Client: The surface my binder covers is a patch of strands and adjoining loops on [ribosomal protein bS18]-alanine N-acetyltransferase from Clostridia.

The target sequence is: MNEETKCCRIKELTVYELEEICLIEQECFESPWEKQDFQQMISDPDRLYLVAIFDKMVAGGCAVRHIMGDGEITNVAVKNAFRKRGIASALIDELLIRGARMGIEAFTLEVRAGNQQAIHLYEKKGFVTEGIRKNFYRNPTEDALIMWKR

The starting minibinder, 66 residues long, is: GEIELIREYVEFFRANSKSKAVKRLHKKFLEYLKEKSPKVKKRIVKEMREAIEFILRHYFPDLYHD

The predicted pose of the binder on its target:
Amino acid sequence: MNEETKCCRIKELTVYELEEICLIEQECFESPWEKQDFQQMISDPDRLYLVAIFDKMVAGGCAVRHIMGDGEITNVAVKNAFRKRGIASALIDELLIRGARMGIEAFTLEVRAGNQQAIHLYEKKGFVTEGIRKNFYRNPTEDALIMWKR
Amino acid sequence: GEIELIREYVEFFRANSKSKAVKRLHKKFLEYLKEKSPKVKKRIVKEMREAIEFILRHYFPDLYHD
């Protein structure tokens, strides 16, 4: 059973979530996406951004880009106040399902080498570490693991 | 030009990788050569540029720089 008993609804990003998802991006990432980046995505059939709605608030999001049968997952973020409720797991599950429907045959992502919680989550979803990108992250400087679900 | 650079990447990748991503890029390059519509050719070039960057990032990480 999920540790969280509250409704968490996963849906595609629309213009109504733009302000909230931008704030989450600023909280979670050093180089956050801006509103125009999200607006371009809404009309692109090879890109998908999902948001998680919890208690009528945007609690997190994730994205994938379809590149000739491969899916590059990015922007996996959960607002600090809503962490440890299975929201990231729910986002990834739905992204994998919808990505496969878009024609994605294999998924890849990058994650901080020291982020054991995220790595464990991805391993449970069938991702395997296949490479390392040295000094990819900053504040602090850290390697990225390159993980694949084939 | 740009298509000549793309051809060089396709040749390099095929010599150094048997990945599905490289095979798909090669197939797309062949589609470009057969395509007669300038609008469709332009879209294919954009798709190939994105695939080349993706392949460099994920299959040849030692060659890729931010």
């Amino acid at each position: 059973m999920n540790e969280e008993t509250k409704c968490c609804r996963i849906k595609e990003l629309t213009v109504y979530e733009l302000e909230e998802i931008c704030l989450i991006e600023q909280e979670c990432f050093e180089s956050p996406w801006e509103k125009q980046d999200f607006q371009q995505m809404i009309s692109d059939p090879d890109r998908l951004y999902l948001v998680a709605i919890f208690d009528k608030m945007v609690a997190g999001g994730c994205a994938v880009r379809h590149i000739m049968g491969d899916g590059e997952i990015t922007n996996v973020a959960v607002k600090n106040a809503f962490r440890k409720r299975g929201i990231a797991s729910a986002l990834i599950d739905e992204l994998l399902i919808r990505g496969a429907r878009m024609g994605i045959e294999a998924f890849t992502l990058e994650v901080r080498a020291g982020n054991q919680q995220a790595i464990h989550l991805y391993e449970k979803k069938g991702f395997v570490t296949e490479g390392i990108r040295k000094n990819f992250y900053r504040n602090p400087t850290e390697d990225a693991l390159i993980m694949w679900k084939r | 030009g740009e298509i000549e650079l793309i051809r060089e990447y396709v040749e390099f990748f095929r010599a150094n990788s048997k990945s599905k991503a490289v095979k798909r890029l090669h197939k797309k390059f062949l589609e470009y050569l057969k395509e007669k519509s300038p609008k469709v050719k332009k879209r294919i070039v954009k798709e190939m540029r994105e695939a080349i960057e993706f392949i460099l990032r994920h299959y040849f990480p030692d060659l890729y720089h931010d």

Consultant: That patch mixes acidic residues, including Asp70, Glu72 and Glu110, with hydrophobic ones such as Ile67, Met68 and Trp148. The binder meets it with helices 2 and 3. All structures here, and the effect of every change, are computed predictions rather than measurements.

Client: Would p.Tyr59Phe count as an affinity-maturing change to the binder?

Consultant: No, predicted affinity stays flat. Tyr59 in helix 3 rests against the target's Trp148, while phenylalanine finds no steady partner, so that contact seems dispensable here. The starting sequence remains the working design, the one each new change is made on.

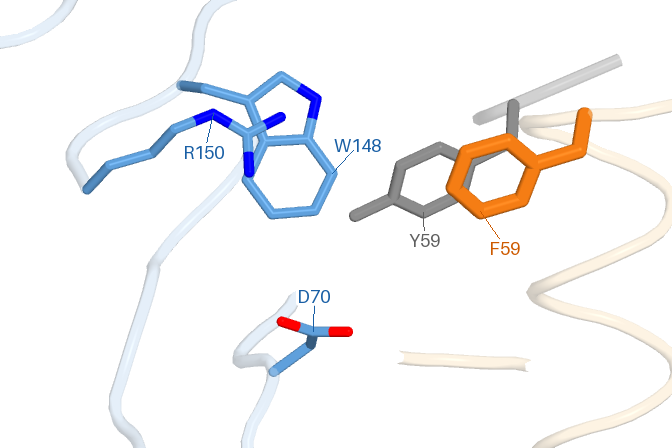
p.Tyr59Phe near target Asp70, Trp148 and Arg150, with the old side chain gray, the new one orange and target residues blue. Dashes in these pictures mark polar contacts in a single prediction; the text goes by what most predictions agree on, which may be fewer bonds.

Client: Does p.Asp62Gly undermine what the working design does well?

Consultant: No, it is predicted to keep pace. Neither residue at this loop position holds a contact with the target, and Asp62 stays.

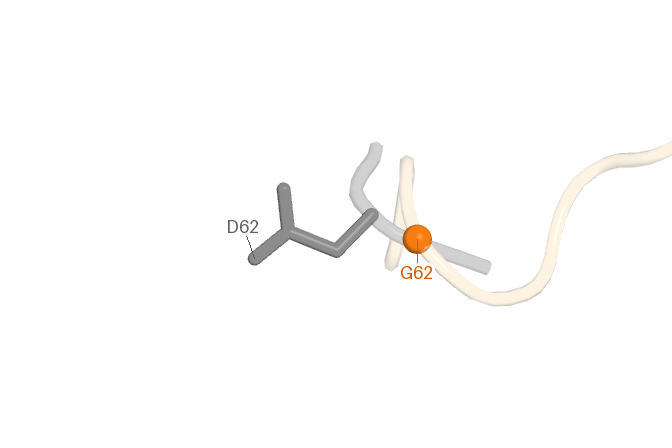
p.Asp62Gly, with the old binder laid onto the new pose and no target residue close enough to draw.

Client: Is binding worse or better with p.Glu47Phe?

Consultant: Worse, by prediction. Glu47 in helix 3 only grazes the target's Met68. With phenylalanine the binder cannot be placed reliably, so contacts offer no explanation.

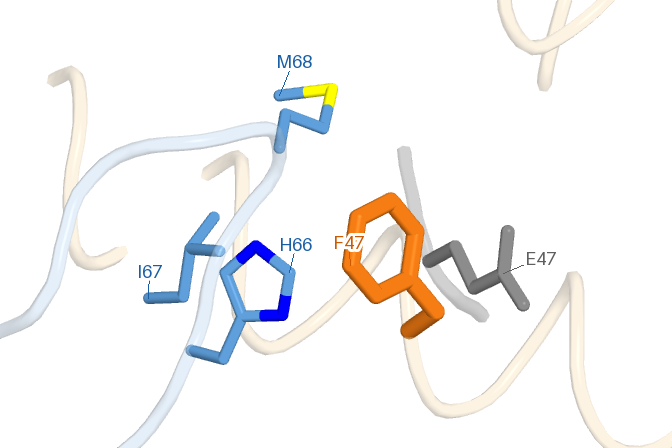
p.Glu47Phe near target His66, Ile67 and Met68.

Client: If the p.Arg24Ile variant were made, would it lose grip?

Consultant: No, its expected grip stays the same. Arg24 in helix 2 hydrogen-bonds to the target's Met68 backbone and forms salt bridges with Asp70 and Glu105. Isoleucine keeps only packing against Met68, but the binder's Lys20 picks up Glu105, which may compensate. Arg24 stays.

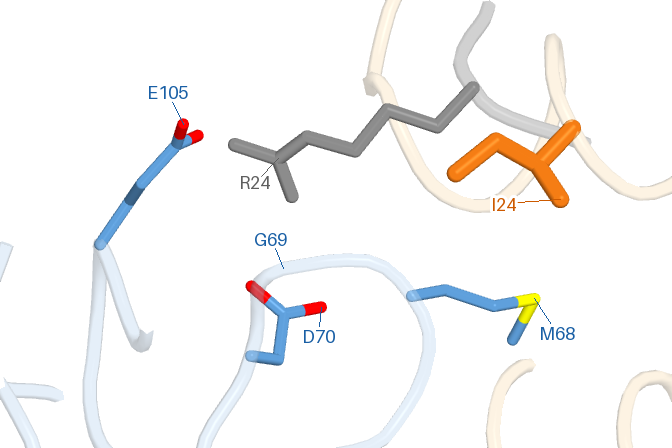
p.Arg24Ile with target Met68, Gly69, Asp70 and Glu105.

Client: Gain, loss or no change from p.Ala21Phe?

Consultant: A predicted loss. Ala21 in helix 2 lightly brushes the target's Asp70, and the variant has no trustworthy pose. A large ring may not fit there, though that is a guess.

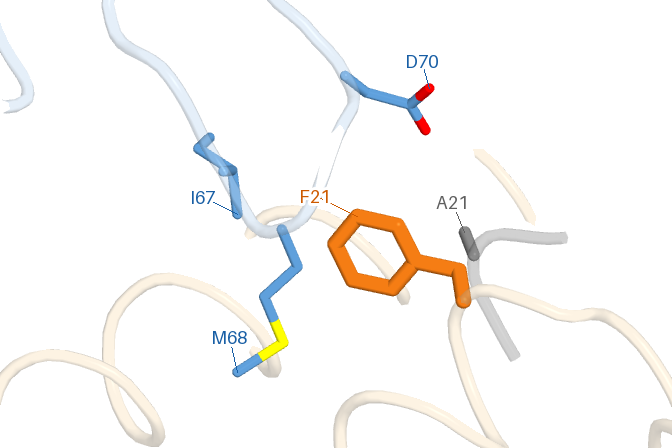
p.Ala21Phe beside target Ile67, Met68 and Asp70.

Client: Would p.His58Lys be considered affinity-maturing?

Consultant: Yes, predicted affinity rises greatly. His58 in helix 3 hydrogen-bonds to the target's Glu72 and lies against Thr108 and Trp148. Lysine keeps that packing and forms salt bridges with Glu72 and Glu110. Its reach and dependable positive charge probably suit those acids better than a mostly neutral histidine does.

Elsewhere, the binder's Tyr59 gains a hydrogen bond to target Arg150, and its Tyr64 and Asp66 engage target Arg133, which loses a backbone hydrogen bond with binder Arg57. Lys58 enters the working design.

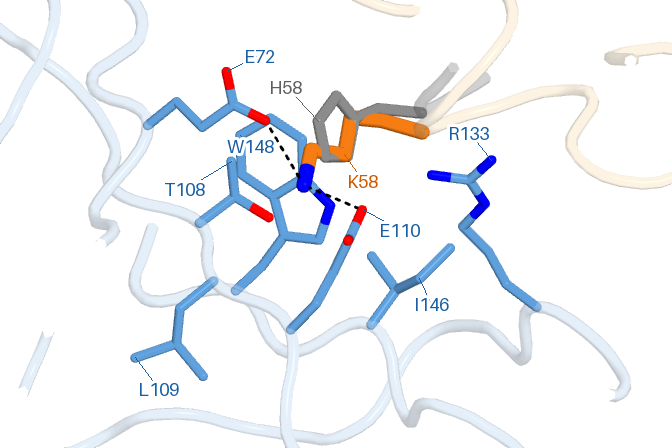
p.His58Lys among target Glu72, Thr108, Glu110 and Trp148.

Client: Does p.Glu47Asp undermine this new working design?

Consultant: No, modelled binding holds level. Either acid just skims the target's Met68. The binder's Tyr64 and Asp66 let go of target Arg133 at no evident cost, suggesting those contacts are peripheral. Glu47 stays.

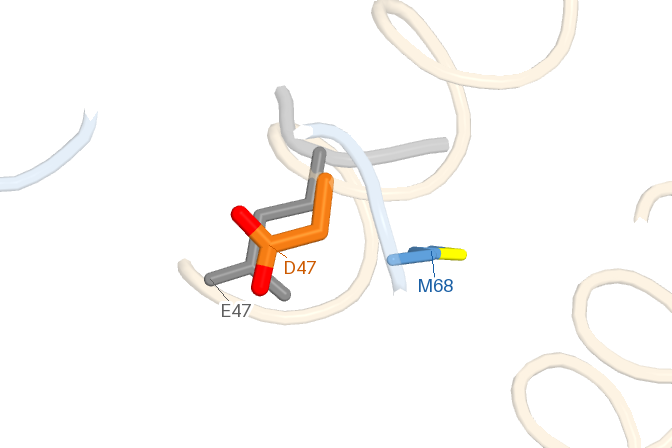
p.Glu47Asp next to target Met68.

Client: Is binding worse or better with p.Phe54Leu?

Consultant: Neither; the prediction is about unchanged. Phe54 in helix 3 spreads across the target's Ile67, Asp70, Glu72, Thr108 and Trp148. Leucine reaches only Ile67 and Asp70, while binder Lys58 adds contact with target Ile146. A smaller hydrophobic residue apparently suffices, but Phe54 is retained.

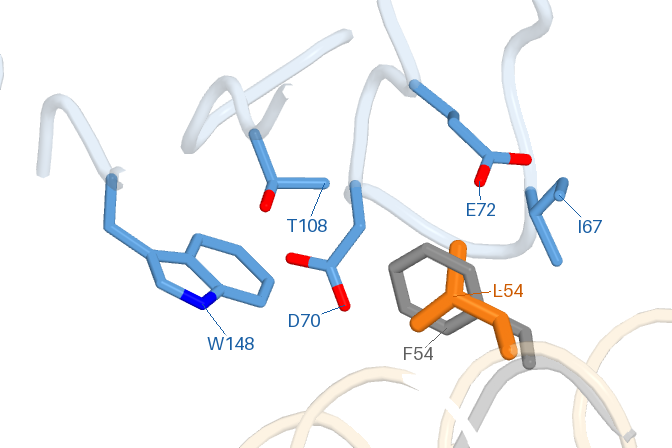
p.Phe54Leu with target Ile67, Asp70, Glu72, Thr108 and Trp148.

Client: Would a p.Arg57Phe variant lose its grip?

Consultant: Yes, its predicted grip loosens sharply. Arg57 in helix 3 pairs with the target's Glu72, despite the like charge of target Arg65 nearby. Phenylalanine instead lies against target Glu110, Arg133 and Phe136, and binder Lys58 also loses its bridge to Glu72. The new packing seems a poor substitute for charge pairing.

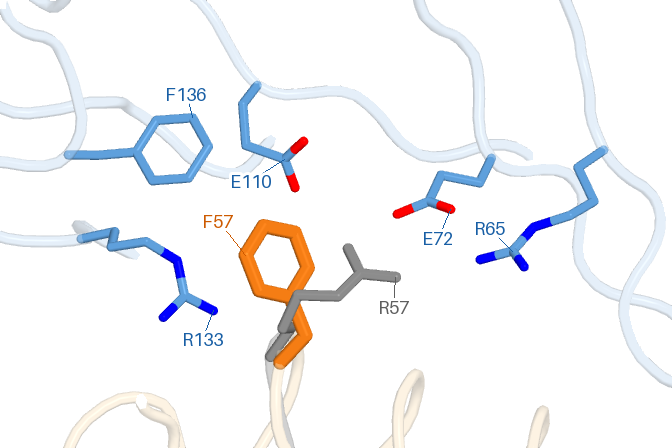
p.Arg57Phe among target Arg65, Glu72, Glu110, Arg133 and Phe136.

Client: Gain, loss or no change from p.Ala21Arg?

Consultant: A large computed loss. Where alanine hardly met the target's Asp70, arginine forms a salt bridge, but it also approaches the positive target Arg150. Meanwhile binder Arg24 loses target Gly69 and Asp70, and binder Lys58 leaves target Trp148. Bulk and repulsion may outweigh the new bridge.

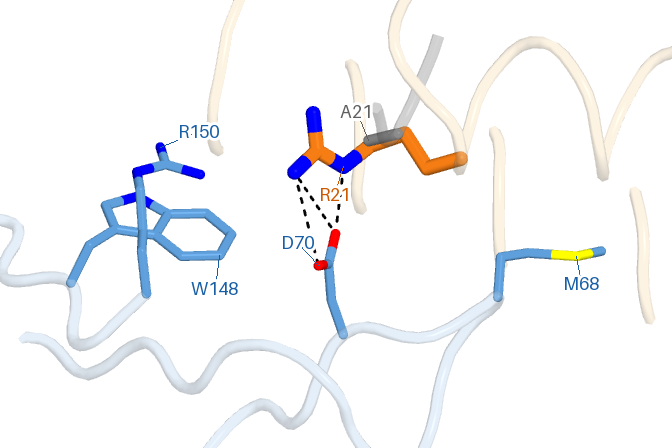
p.Ala21Arg near target Met68, Asp70, Trp148 and Arg150.

Client: Would p.Ala21Ser mature affinity?

Consultant: Yes, predicted affinity improves. Serine turns alanine's glancing contact with the target's Asp70 into a hydrogen bond, although binder Tyr64 slips off target Arg133. Unlike phenylalanine or arginine, it is probably small enough to fit without crowding. Ser21 joins Lys58 in the working design.

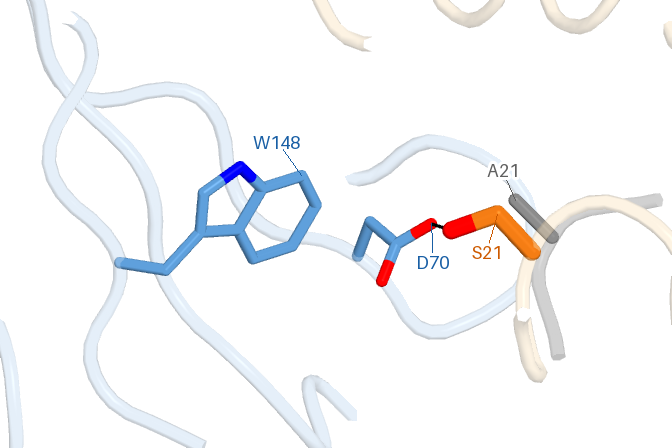
p.Ala21Ser beside target Asp70 and Trp148.

Client: Does p.Lys28Ile undermine what that design does well?

Consultant: Yes, it severely undermines predicted binding. Both side chains meet the target's Met68 from helix 2, but binder Arg24 loses target Gly69 and Asp70, and binder Tyr59 switches its hydrogen bond from target Arg150 to Asp70. The branched isoleucine may shift how the helix sits, and new salt bridges elsewhere do not rescue it.

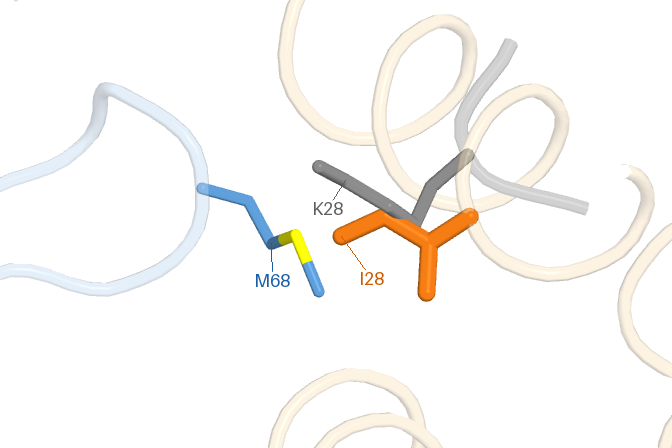
p.Lys28Ile next to target Met68.

Client: Is binding worse or better with p.Lys18Gln?

Consultant: Far worse, as modelled. Neither residue at this loop position steadily touches the target. The binder's Arg24 and Tyr59 rearrange as in the previous round, but the contacts do not reveal why.

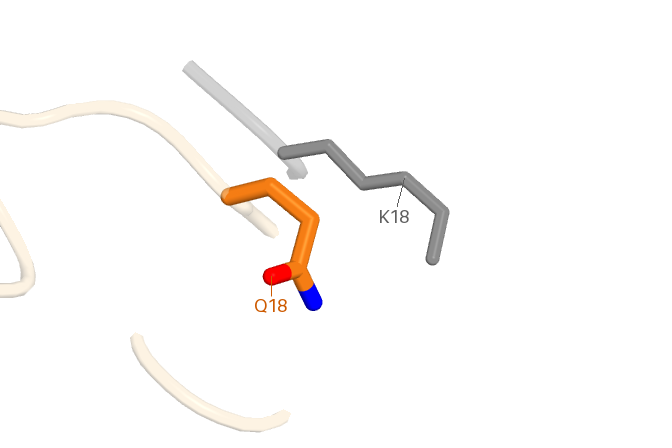
p.Lys18Gln, with no target residue near enough to draw.

Client: If p.Tyr59Phe were made on the present working design, would it lose grip?

Consultant: No, its expected grip is about the same. The ring stays against the target's Trp148, and the hydrogen bond to Arg150 disappears with the hydroxyl. That bond appears to add little, though Tyr59 stays.

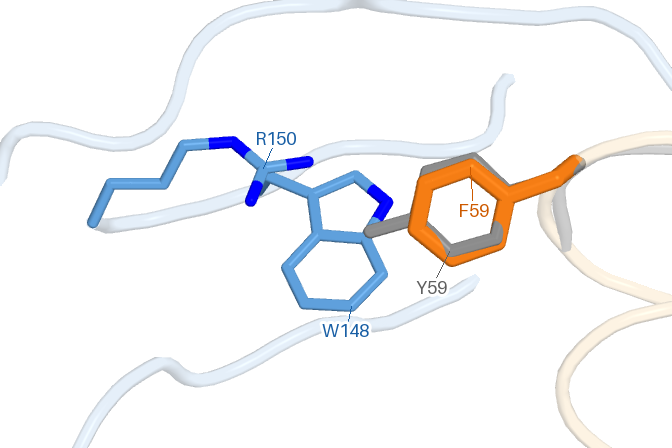
p.Tyr59Phe with target Trp148 and Arg150.

Client: Gain, loss or no change from p.Ala51Trp?

Consultant: A heavy predicted loss. Ala51 in helix 3 sits against the target's Met68. Tryptophan does too, but binder Arg24 loses target Gly69 and Asp70, and binder Tyr59 loses target Arg150. The big ring may wedge the surfaces apart.

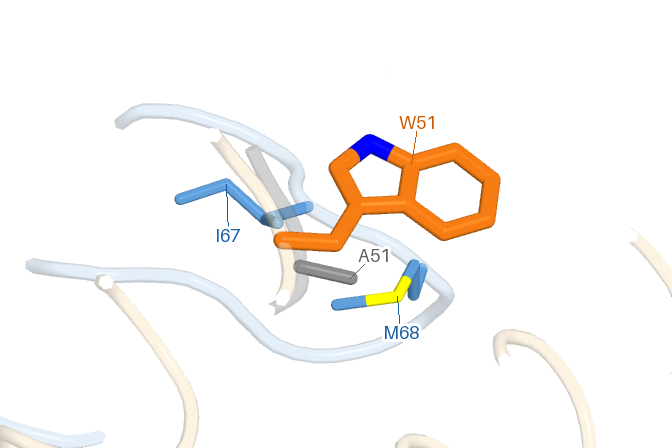
p.Ala51Trp beside target Ile67 and Met68.

Client: Would p.Glu53Asp qualify as affinity-maturing?

Consultant: No, computed affinity stays flat. Glu53 in helix 3 scarcely reaches the target's Arg65, so probably little is sacrificed when the shorter aspartate makes no lasting contact. Glu53 stays.

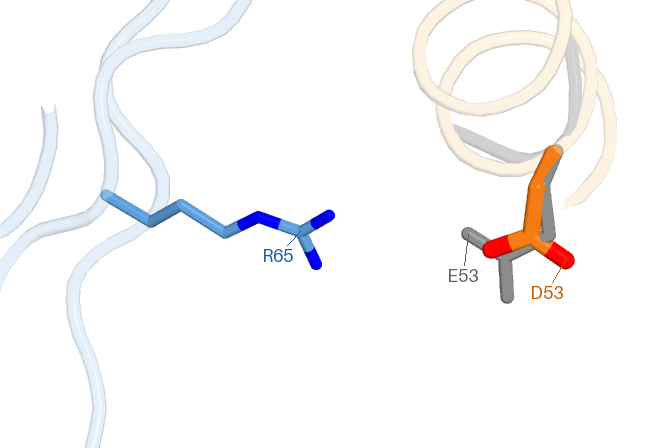
p.Glu53Asp near target Arg65.

Client: Does p.Ala51Leu undermine the working design?

Consultant: Yes, predicted binding falls steeply. Leucine still meets the target's Met68, and the binder's Glu47 and Pro61 even gain packing against target Met68 and Arg133, respectively. The contacts do not explain the drop, but together with tryptophan it suggests a size limit.

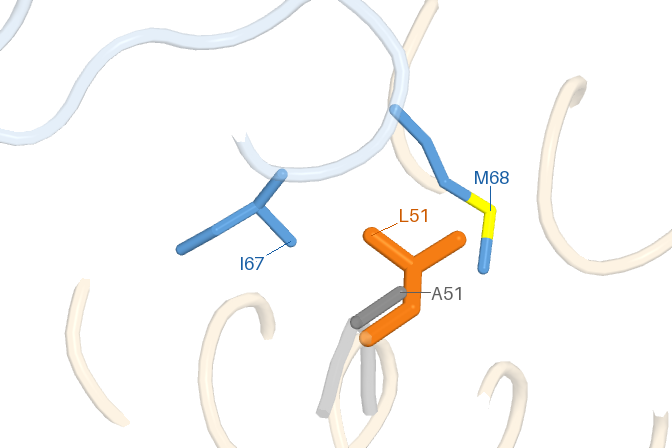
p.Ala51Leu beside target Ile67 and Met68.

Client: Which design comes out best overall?

Consultant: The one carrying p.Ala21Ser and p.His58Lys. It is predicted to bind far better than the start, with a confidently modelled interface.

Its sequence is: GEIELIREYVEFFRANSKSKSVKRLHKKFLEYLKEKSPKVKKRIVKEMREAIEFILRKYFPDLYHD

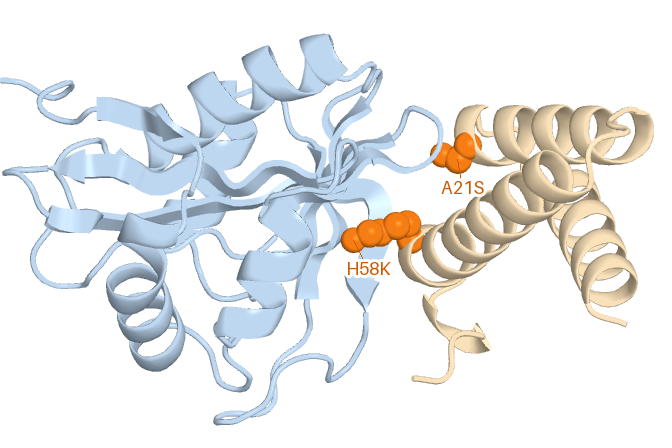
The whole final complex, with the target pale blue, the binder pale orange and the side chains from p.Ala21Ser and p.His58Lys as orange spheres.

Client: What does this target want from a binder?

Consultant: Above all, the predictions favor positive charge facing its acidic strands: binder Lys58 reaching target Glu72 and Glu110, with binder Arg57 also pairing with Glu72. They favor a small hydrogen-bond donor at binder position 21, opposite target Asp70, and alanine at 51 against target Met68. Binder positions 54 and 59 supply hydrophobic packing with some latitude, accepting leucine and phenylalanine, respectively.

They disfavor bulk at binder positions 21 and 51, phenylalanine at 47 or 57, and trading the lysines at 18 and 28 for glutamine and isoleucine. Several large losses coincide with binder Arg24 leaving target Gly69 and Asp70. Yet replacing Arg24 is neutral in the starting design, so those contacts may signal a well-seated binder without being essential themselves.